# Nanobody substitutions against a RelE/ParE family toxin

This site posed a problem of mixed chemistry: a binder had to cover the nonpolar side chains of a helix and the C-terminal tail while accommodating charged residues and exposed backbone nearby. The target was a type II toxin-antitoxin system RelE/ParE family toxin from Oxalobacteraceae, and the binder was a nanobody (VHH). All structures and binding outcomes here were computed, not measured.

Target sequence: MARLVVLKSAAADFKELRSDFQARHAAAPCEQFTSDFRQLFADLKAYPDGGAPIEAARDLGLDVRQRLCHDIRVVYHHDRAHGIVYIRMFLPTRRDFLSHLTARILRPDF

Starting nanobody: DVQLVESGGGLVQAGGSLRLSCAASGFTVSTSLMYWGRQAPGKGREWVSGILGPEGITAYASSVKGRFTISRDNAKNTLYLQMNNLKPEDTALYYCAKLEHYYSGEPDYWGQGTQVTVSS

Co-folded model of the target and the binder:
């Protein structure tokens, strides 16, 4: 199984998106939301290459894959050499993906 | 092997301009993820601008957008920061940085920096 690492900025994404979901939904949908993401993270640890490659990102020199859950794009990189999955970003699917990915990558933690 | 050397800093009056250079060796600037950052006295490091890949996609901190321009000269393997309409709050040590692994979240290499001082 791969080790899963959620980067600081990605953890902030998820906290915000979960809070937004909780503000709009009753308890049972919120419990399902949490359960579905827990399962997605387990799936990524077991099958790191299961997400779809993002071809447009490859044209920019970025090797990232995606999974979709509750209309949220989970963007990640699989470091095969070290057996690590890095969760880079969570983004609602309605947002312009490439502009948000490039902005996130162009502004590292300083 | 990776080396970053900044130059072009100095003393300038508010409203003035400076162009900073970052001479790079040990890697190719045109295909790298590169940044300008700054550190004012008594403050933490602050991201200023970044540039990505062959297409030269750029981003800027809101405090400098419209005044600063990141660019590069691929033939000279050099990164630039054109700073216009400088303000006293732009006074800082400016340094370039390179990210080795875009998924790590922090730059891996830093220059020593060049001082910019903006007098009021």
């Amino acid at each position: 199984m791969a080790r899963l690492v959620v980067l600081k900025s990605a953890a902030a994404d998820f906290k915000e998106l979960r809070s937004d979901f909780q503000a709009r939904h009753a308890a049972a949908p919120c419990e399902q939301f949490t359960s579905d993401f827990r399962q997605l993270f387990a799936d990524l640890k077991a099958y790191p290459d299961g997400g779809a490659p993002i071809e447009a990102a490859r044209d920019l020199g970025l090797d990232v894959r995606q999974r979709l859950c509750h209309d949220i794009r989970v963007v990640y990189h699989h470091d095969r050499a070290h057996g690590i999955v890095y969760i880079r970003m969570f983004l609602p699917t309605r947002r312009d993906f490439l502009s948000h990915l490039t902005a996130r990558i162009l502004r590292p933690d300083f | 092997d990776v080396q970053l050397v900044e130059s072009g800093g100095g003393l300038v009056q508010a409203g003035g301009s400076l162009r900073l250079s970052c001479a790079a060796s040990g890697f190719t600037v045109s295909t790298s993820l590169m940044y300008w950052g700054r550190q004012a006295p008594g403050k933490g490091r602050e991201w200023v601008s970044g540039i990505l890949g062959p297409e030269g996609i750029t981003a800027y901190a809101s405090s400098v957008k419209g005044r600063f321009t990141i660019s590069r000269d691929n033939a000279k393997n050099t990164l630039y920061l054109q700073m216009n309409n400088l303000k006293p709050e732009d006074t800082a040590l400016y340094y370039c940085a390179k990210l080795e692994h875009y998924y790590s979240g922090e730059p891996d290499y830093w220059g020593q920096g060049t001082q910019v001082t903006v007098s009021s």

Numbering runs sequentially along each chain, without an antibody scheme. Each variant was made from and compared with the parent, the best design at that point.

## CDR3 near the target's strands

With methionine in place of the binder's Ser104, the nanobody was predicted to perform like the parent. Serine had only grazed target Leu7, and methionine grazed Leu7 and Arg88 without settling against either. The substitution was not kept.

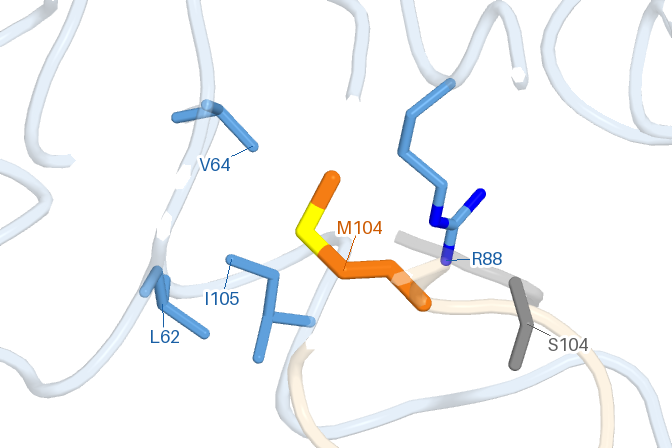
Methionine in place of Ser104 near target Leu62, Val64, Arg88 and Ile105, with the old binder overlaid on the new pose (old side chain gray, new orange, target blue). Each close-up shows one of several predicted models, with close polar atoms joined by dashes; the discussion ignores those that don't recur across predictions.

## CDR1 and CDR2 at the end of the helix

The variant with methionine in place of Gly50, in CDR2, was predicted to bind worse. Glycine had made glancing contact with target Leu106, and the variant could not be placed reliably. A long side chain probably lacked room there.

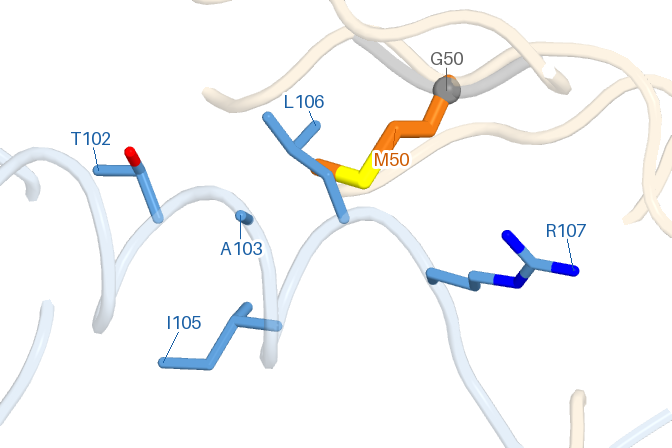
Methionine in place of Gly50, overlaid on the earlier pose near target Thr102, Ile105, Leu106 and Arg107.

The computed effect of glycine in place of Tyr35, in CDR1, was a reduction in binding. Tyrosine had hydrogen-bonded to the backbone of target Ile105 and lain against Leu106, Pro108 and Phe110. The variant's pose was uncertain, but losing both ring and hydroxyl was a likely cause.

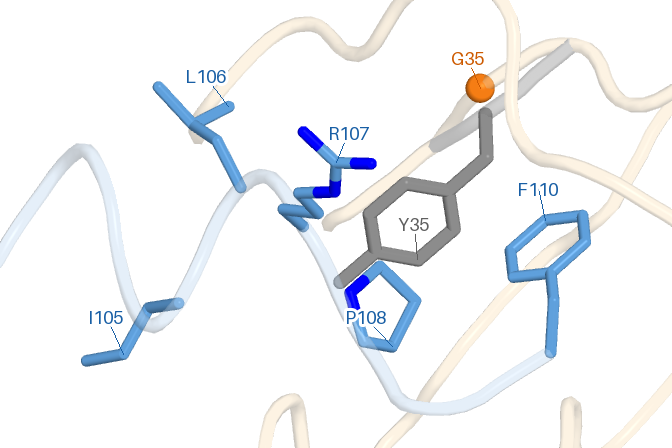
Glycine in place of Tyr35, overlaid on the earlier pose near target Ile105, Leu106, Pro108 and Phe110.

## CDR3 beside the tail's aspartate

Lysine in place of the binder's Glu106 gave a variant expected to bind about as tightly as the parent. Both side chains rested against target Asp109. Reversing the charge beside an aspartate brought no evident gain, perhaps because the charged ends stayed solvated, and glutamate remained.

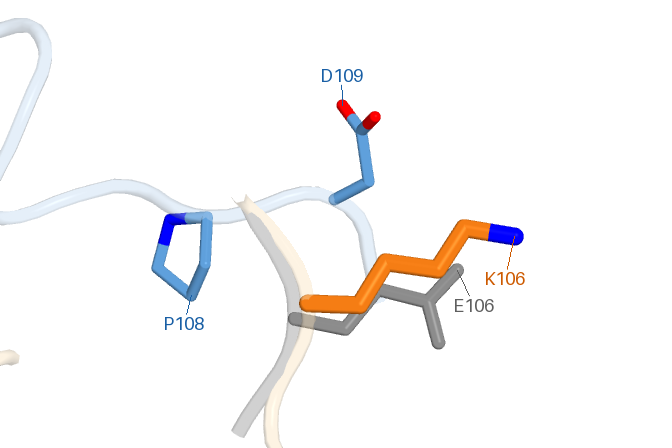
Lysine in place of Glu106 beside target Pro108 and Asp109.

## Side chains facing the helix and strands

With phenylalanine in place of Leu33, in CDR1, the binder was predicted to underperform the parent. Leucine had packed against target Ile105, whereas the variant had no dependable pose. The larger, rigid ring may have fitted poorly against the helix.

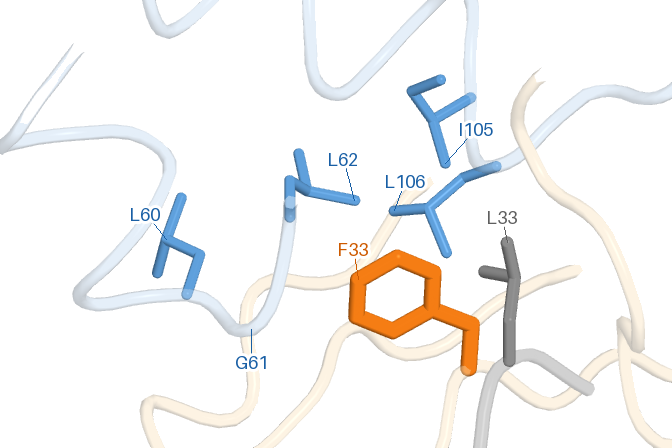
Phenylalanine in place of Leu33 near target Leu60, Leu62, Ile105 and Leu106.

The variant with leucine in place of Tyr103, in CDR3, was modelled to bind about as well as the parent. Tyrosine had covered His77 and Tyr86 on the target's strands. Another hydrophobic side chain might have served similarly, but the pose was too uncertain to confirm this, and tyrosine stayed.

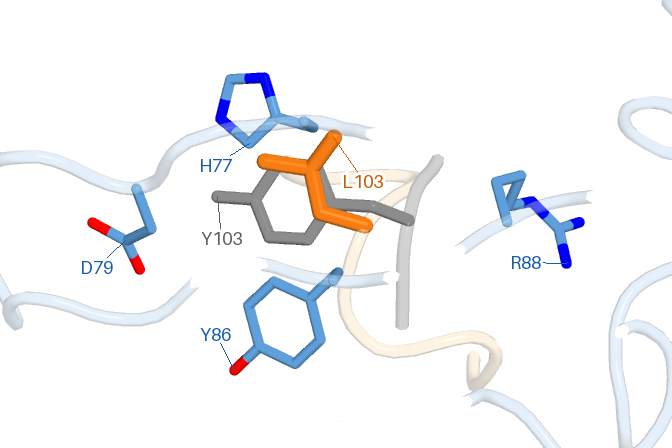
Leucine in place of Tyr103 near target His77, Asp79, Tyr86 and Arg88.

## CDR2 over the helix

The predicted effect of tyrosine in place of the binder's Ile51 was neutral. Either residue only brushed target Leu106. Elsewhere, binder Leu52 gained contact with target Ile105 and binder Glu55 with target Leu60, while binder Tyr102 stopped packing against target Asp63. These shifts brought no net advantage, and isoleucine was retained.

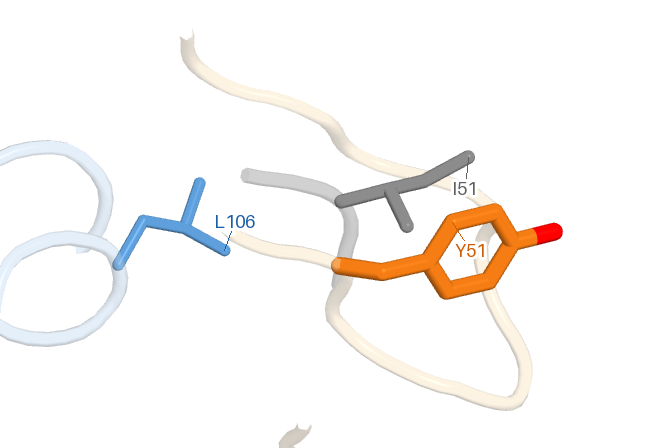
Tyrosine in place of Ile51 near target Leu106.

Methionine in place of the binder's Leu52 gave a variant predicted to bind more tightly than the parent. Leucine had packed against target Leu106 alone, while methionine reached Leu62, Ile105 and Leu106. Its longer, unbranched chain probably followed this nonpolar surface more closely. This variant became the parent.

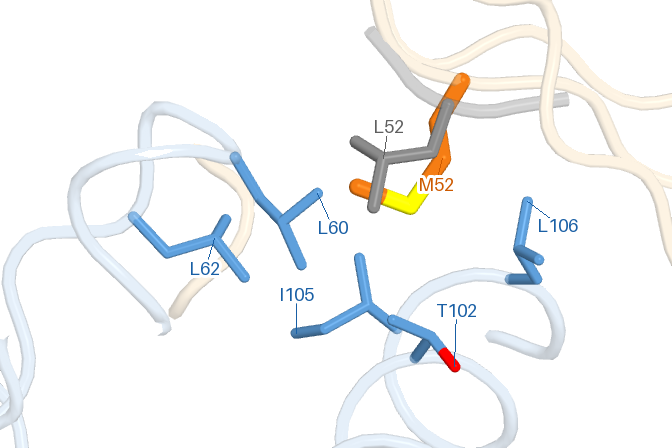
Methionine in place of Leu52 near target Leu62, Thr102, Ile105 and Leu106.

## CDR3 between the tail and the strands

With glycine in place of its Pro107, the binder was predicted to fall far below the parent. Proline had nestled against target Pro108 and Phe110, and no reliable pose emerged without it. Glycine removed the ring and probably loosened the loop as well.

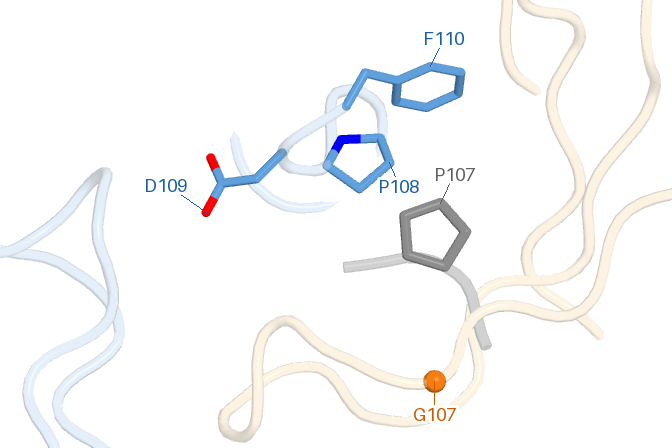
Glycine in place of Pro107, overlaid on the earlier pose beside target Pro108, Asp109 and Phe110.

The variant with asparagine in place of the binder's Tyr103 was computed to bind worse. Tyrosine's contacts with target His77 and Tyr86 gave way to an uncertain pose. Since leucine had been tolerated in the earlier parent, this position seemed to need hydrophobic bulk more than an aromatic ring.

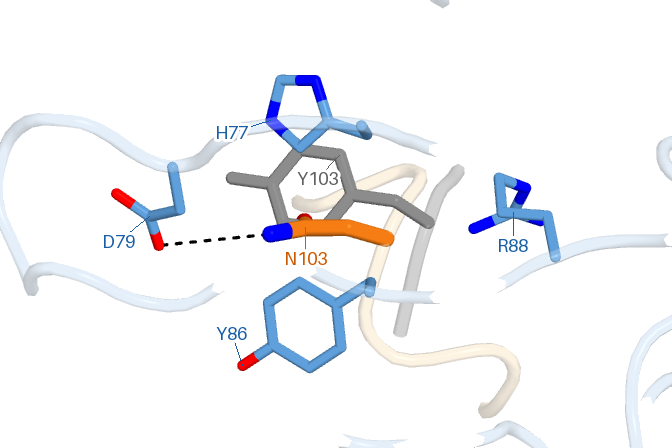
Asparagine in place of Tyr103 near target His77, Asp79, Tyr86 and Arg88.

The modelled effect of phenylalanine in place of the binder's Pro107 was a large reduction in binding. The variant could not be positioned with confidence, whereas proline had fitted against target Pro108 and Phe110. Taken with the glycine result, this suggested that proline's compact shape and backbone restraint mattered more than hydrophobicity alone.

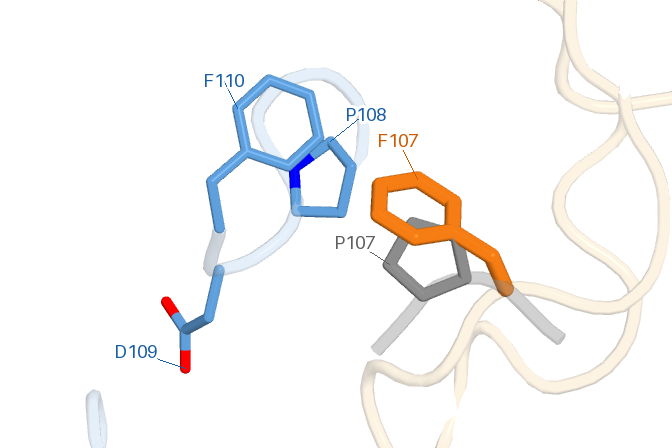
Phenylalanine in place of Pro107 beside target Pro108, Asp109 and Phe110.

Lysine in place of the binder's Glu106, now alongside Met52, left predicted binding about as tight as the parent's. Contact with target Asp109 persisted, but lysine approached the like charge of target Lys8, and binder Tyr102 lost its hydrogen bond to target His77. Neither parent showed a charge preference here, and glutamate stayed.

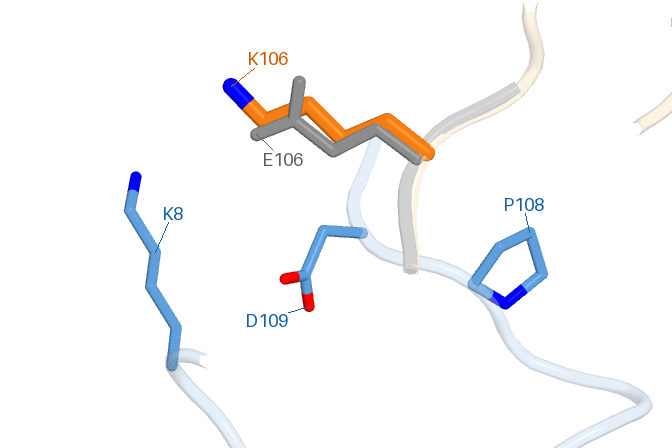
Lysine in place of Glu106 near target Lys8, Pro108 and Asp109.

## The helix and its neighbouring loop

With valine in place of Gly50, in CDR2, the binder was predicted to underperform the parent by a wide margin. Glycine had sat just within reach of target Leu106, and valine, like methionine, yielded no trustworthy pose. Both results pointed to a tight space, where branching near the backbone may have been especially awkward.

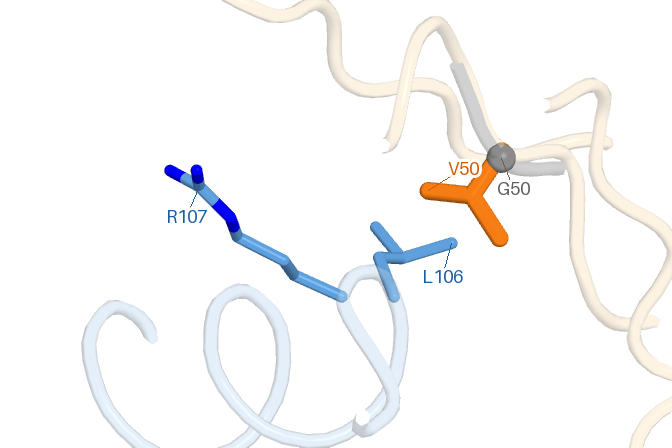
Valine in place of Gly50, overlaid on the earlier pose near target Leu106 and Arg107.

The variant with tryptophan in place of Tyr102, in CDR3, was predicted to bind far better. Tyrosine had contacted target Leu62, Asp63, Val64 and Ile105, with hydrogen bonds to His77 and the Asp63 backbone. Tryptophan gave up those two bonds and the Asp63 contact but added packing against target His77, Arg88 and Leu101. The hydrogen bond from its backbone to Arg88 survived. The broader indole ring probably filled the space between helix, loop and strands well enough to outweigh the lost bonds. This variant became the parent.

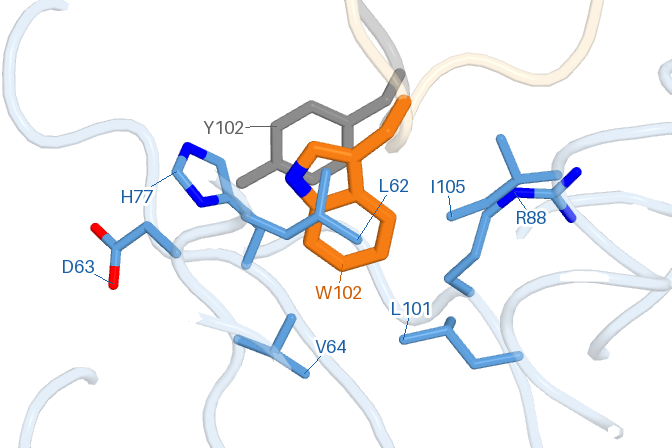
Tryptophan in place of Tyr102 among target Leu62, Asp63, Val64, His77, Arg88, Leu101 and Ile105.

## The middle of CDR3

The computed effect of tyrosine in place of the binder's Gly105 was a large reduction in binding. The backbone-to-backbone hydrogen bond with target Asp109 remained. However, binder Trp102 lost both its packing and its backbone hydrogen bond with target Arg88, which bonded to the backbone of binder Tyr103 instead. Glycine may have permitted a loop shape that seated the tryptophan well.

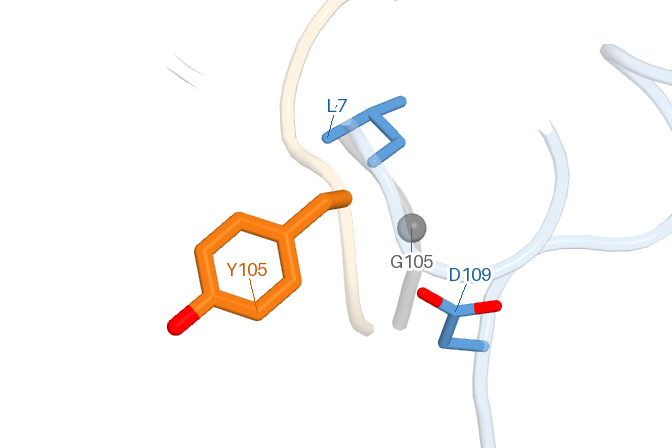
Tyrosine in place of Gly105 near target Leu7 and Asp109.

Methionine in place of the binder's Ser104, now alongside Met52 and Trp102, gave a variant expected to bind more tightly than the parent. Serine had only skimmed target Leu7, whereas methionine lay against target Tyr86, a common pairing of thioether and aromatic ring. The same substitution had been neutral in the starting design, so its value apparently depended on the surrounding residues, though no variant separated the influence of Met52 from that of Trp102. It was carried forward.

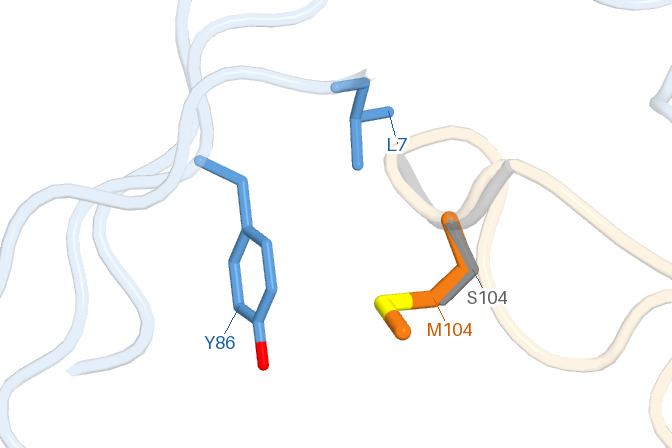
Methionine in place of Ser104 near target Leu7 and Tyr86.

## The whole interface

The best design carried methionine in place of Leu52, tryptophan in place of Tyr102 and methionine in place of Ser104. It was predicted to bind far better than the start, and its interface was modelled with confidence.

Final nanobody: DVQLVESGGGLVQAGGSLRLSCAASGFTVSTSLMYWGRQAPGKGREWVSGIMGPEGITAYASSVKGRFTISRDNAKNTLYLQMNNLKPEDTALYYCAKLEHWYMGEPDYWGQGTQVTVSS

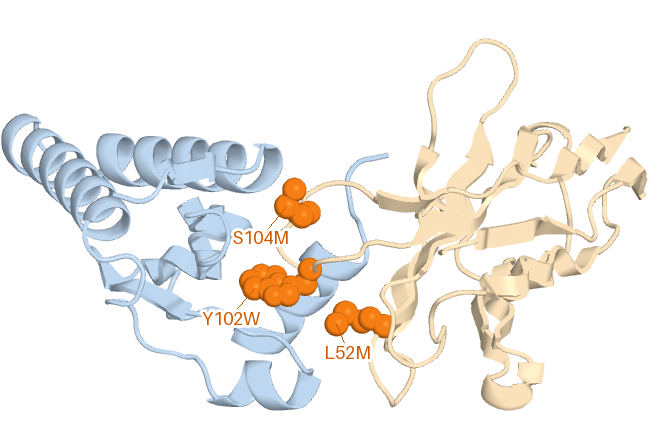
The final complex, with the target pale blue, the binder pale orange and side chains that differ from the start as orange spheres.

The predictions favored broad, well-fitted nonpolar contact supported by backbone hydrogen bonds. On the binder, that meant tryptophan at 102 between helix and strands, and flexible methionine at 52, which in the final model covered target Thr102, Ile105 and Leu106. Over target Tyr86, they favored a sizeable hydrophobic residue at 103 and, in this setting, methionine at 104.

At the helix end and tail, they favored keeping binder Leu33, Tyr35 and Pro107. Framework Arg45, Trp47, Tyr95 and Trp110 also surrounded target Phe110, and Trp47 hydrogen-bonded to the backbone of target Leu106, although none of these four was varied. Reversing the charge at binder position 106 or enlarging 51 offered no predicted gain. The substitutions to avoid were those that added side chains at Gly50 or Gly105, replaced Pro107, stripped Tyr35, enlarged Leu33 to a ring or put a small polar residue at 103.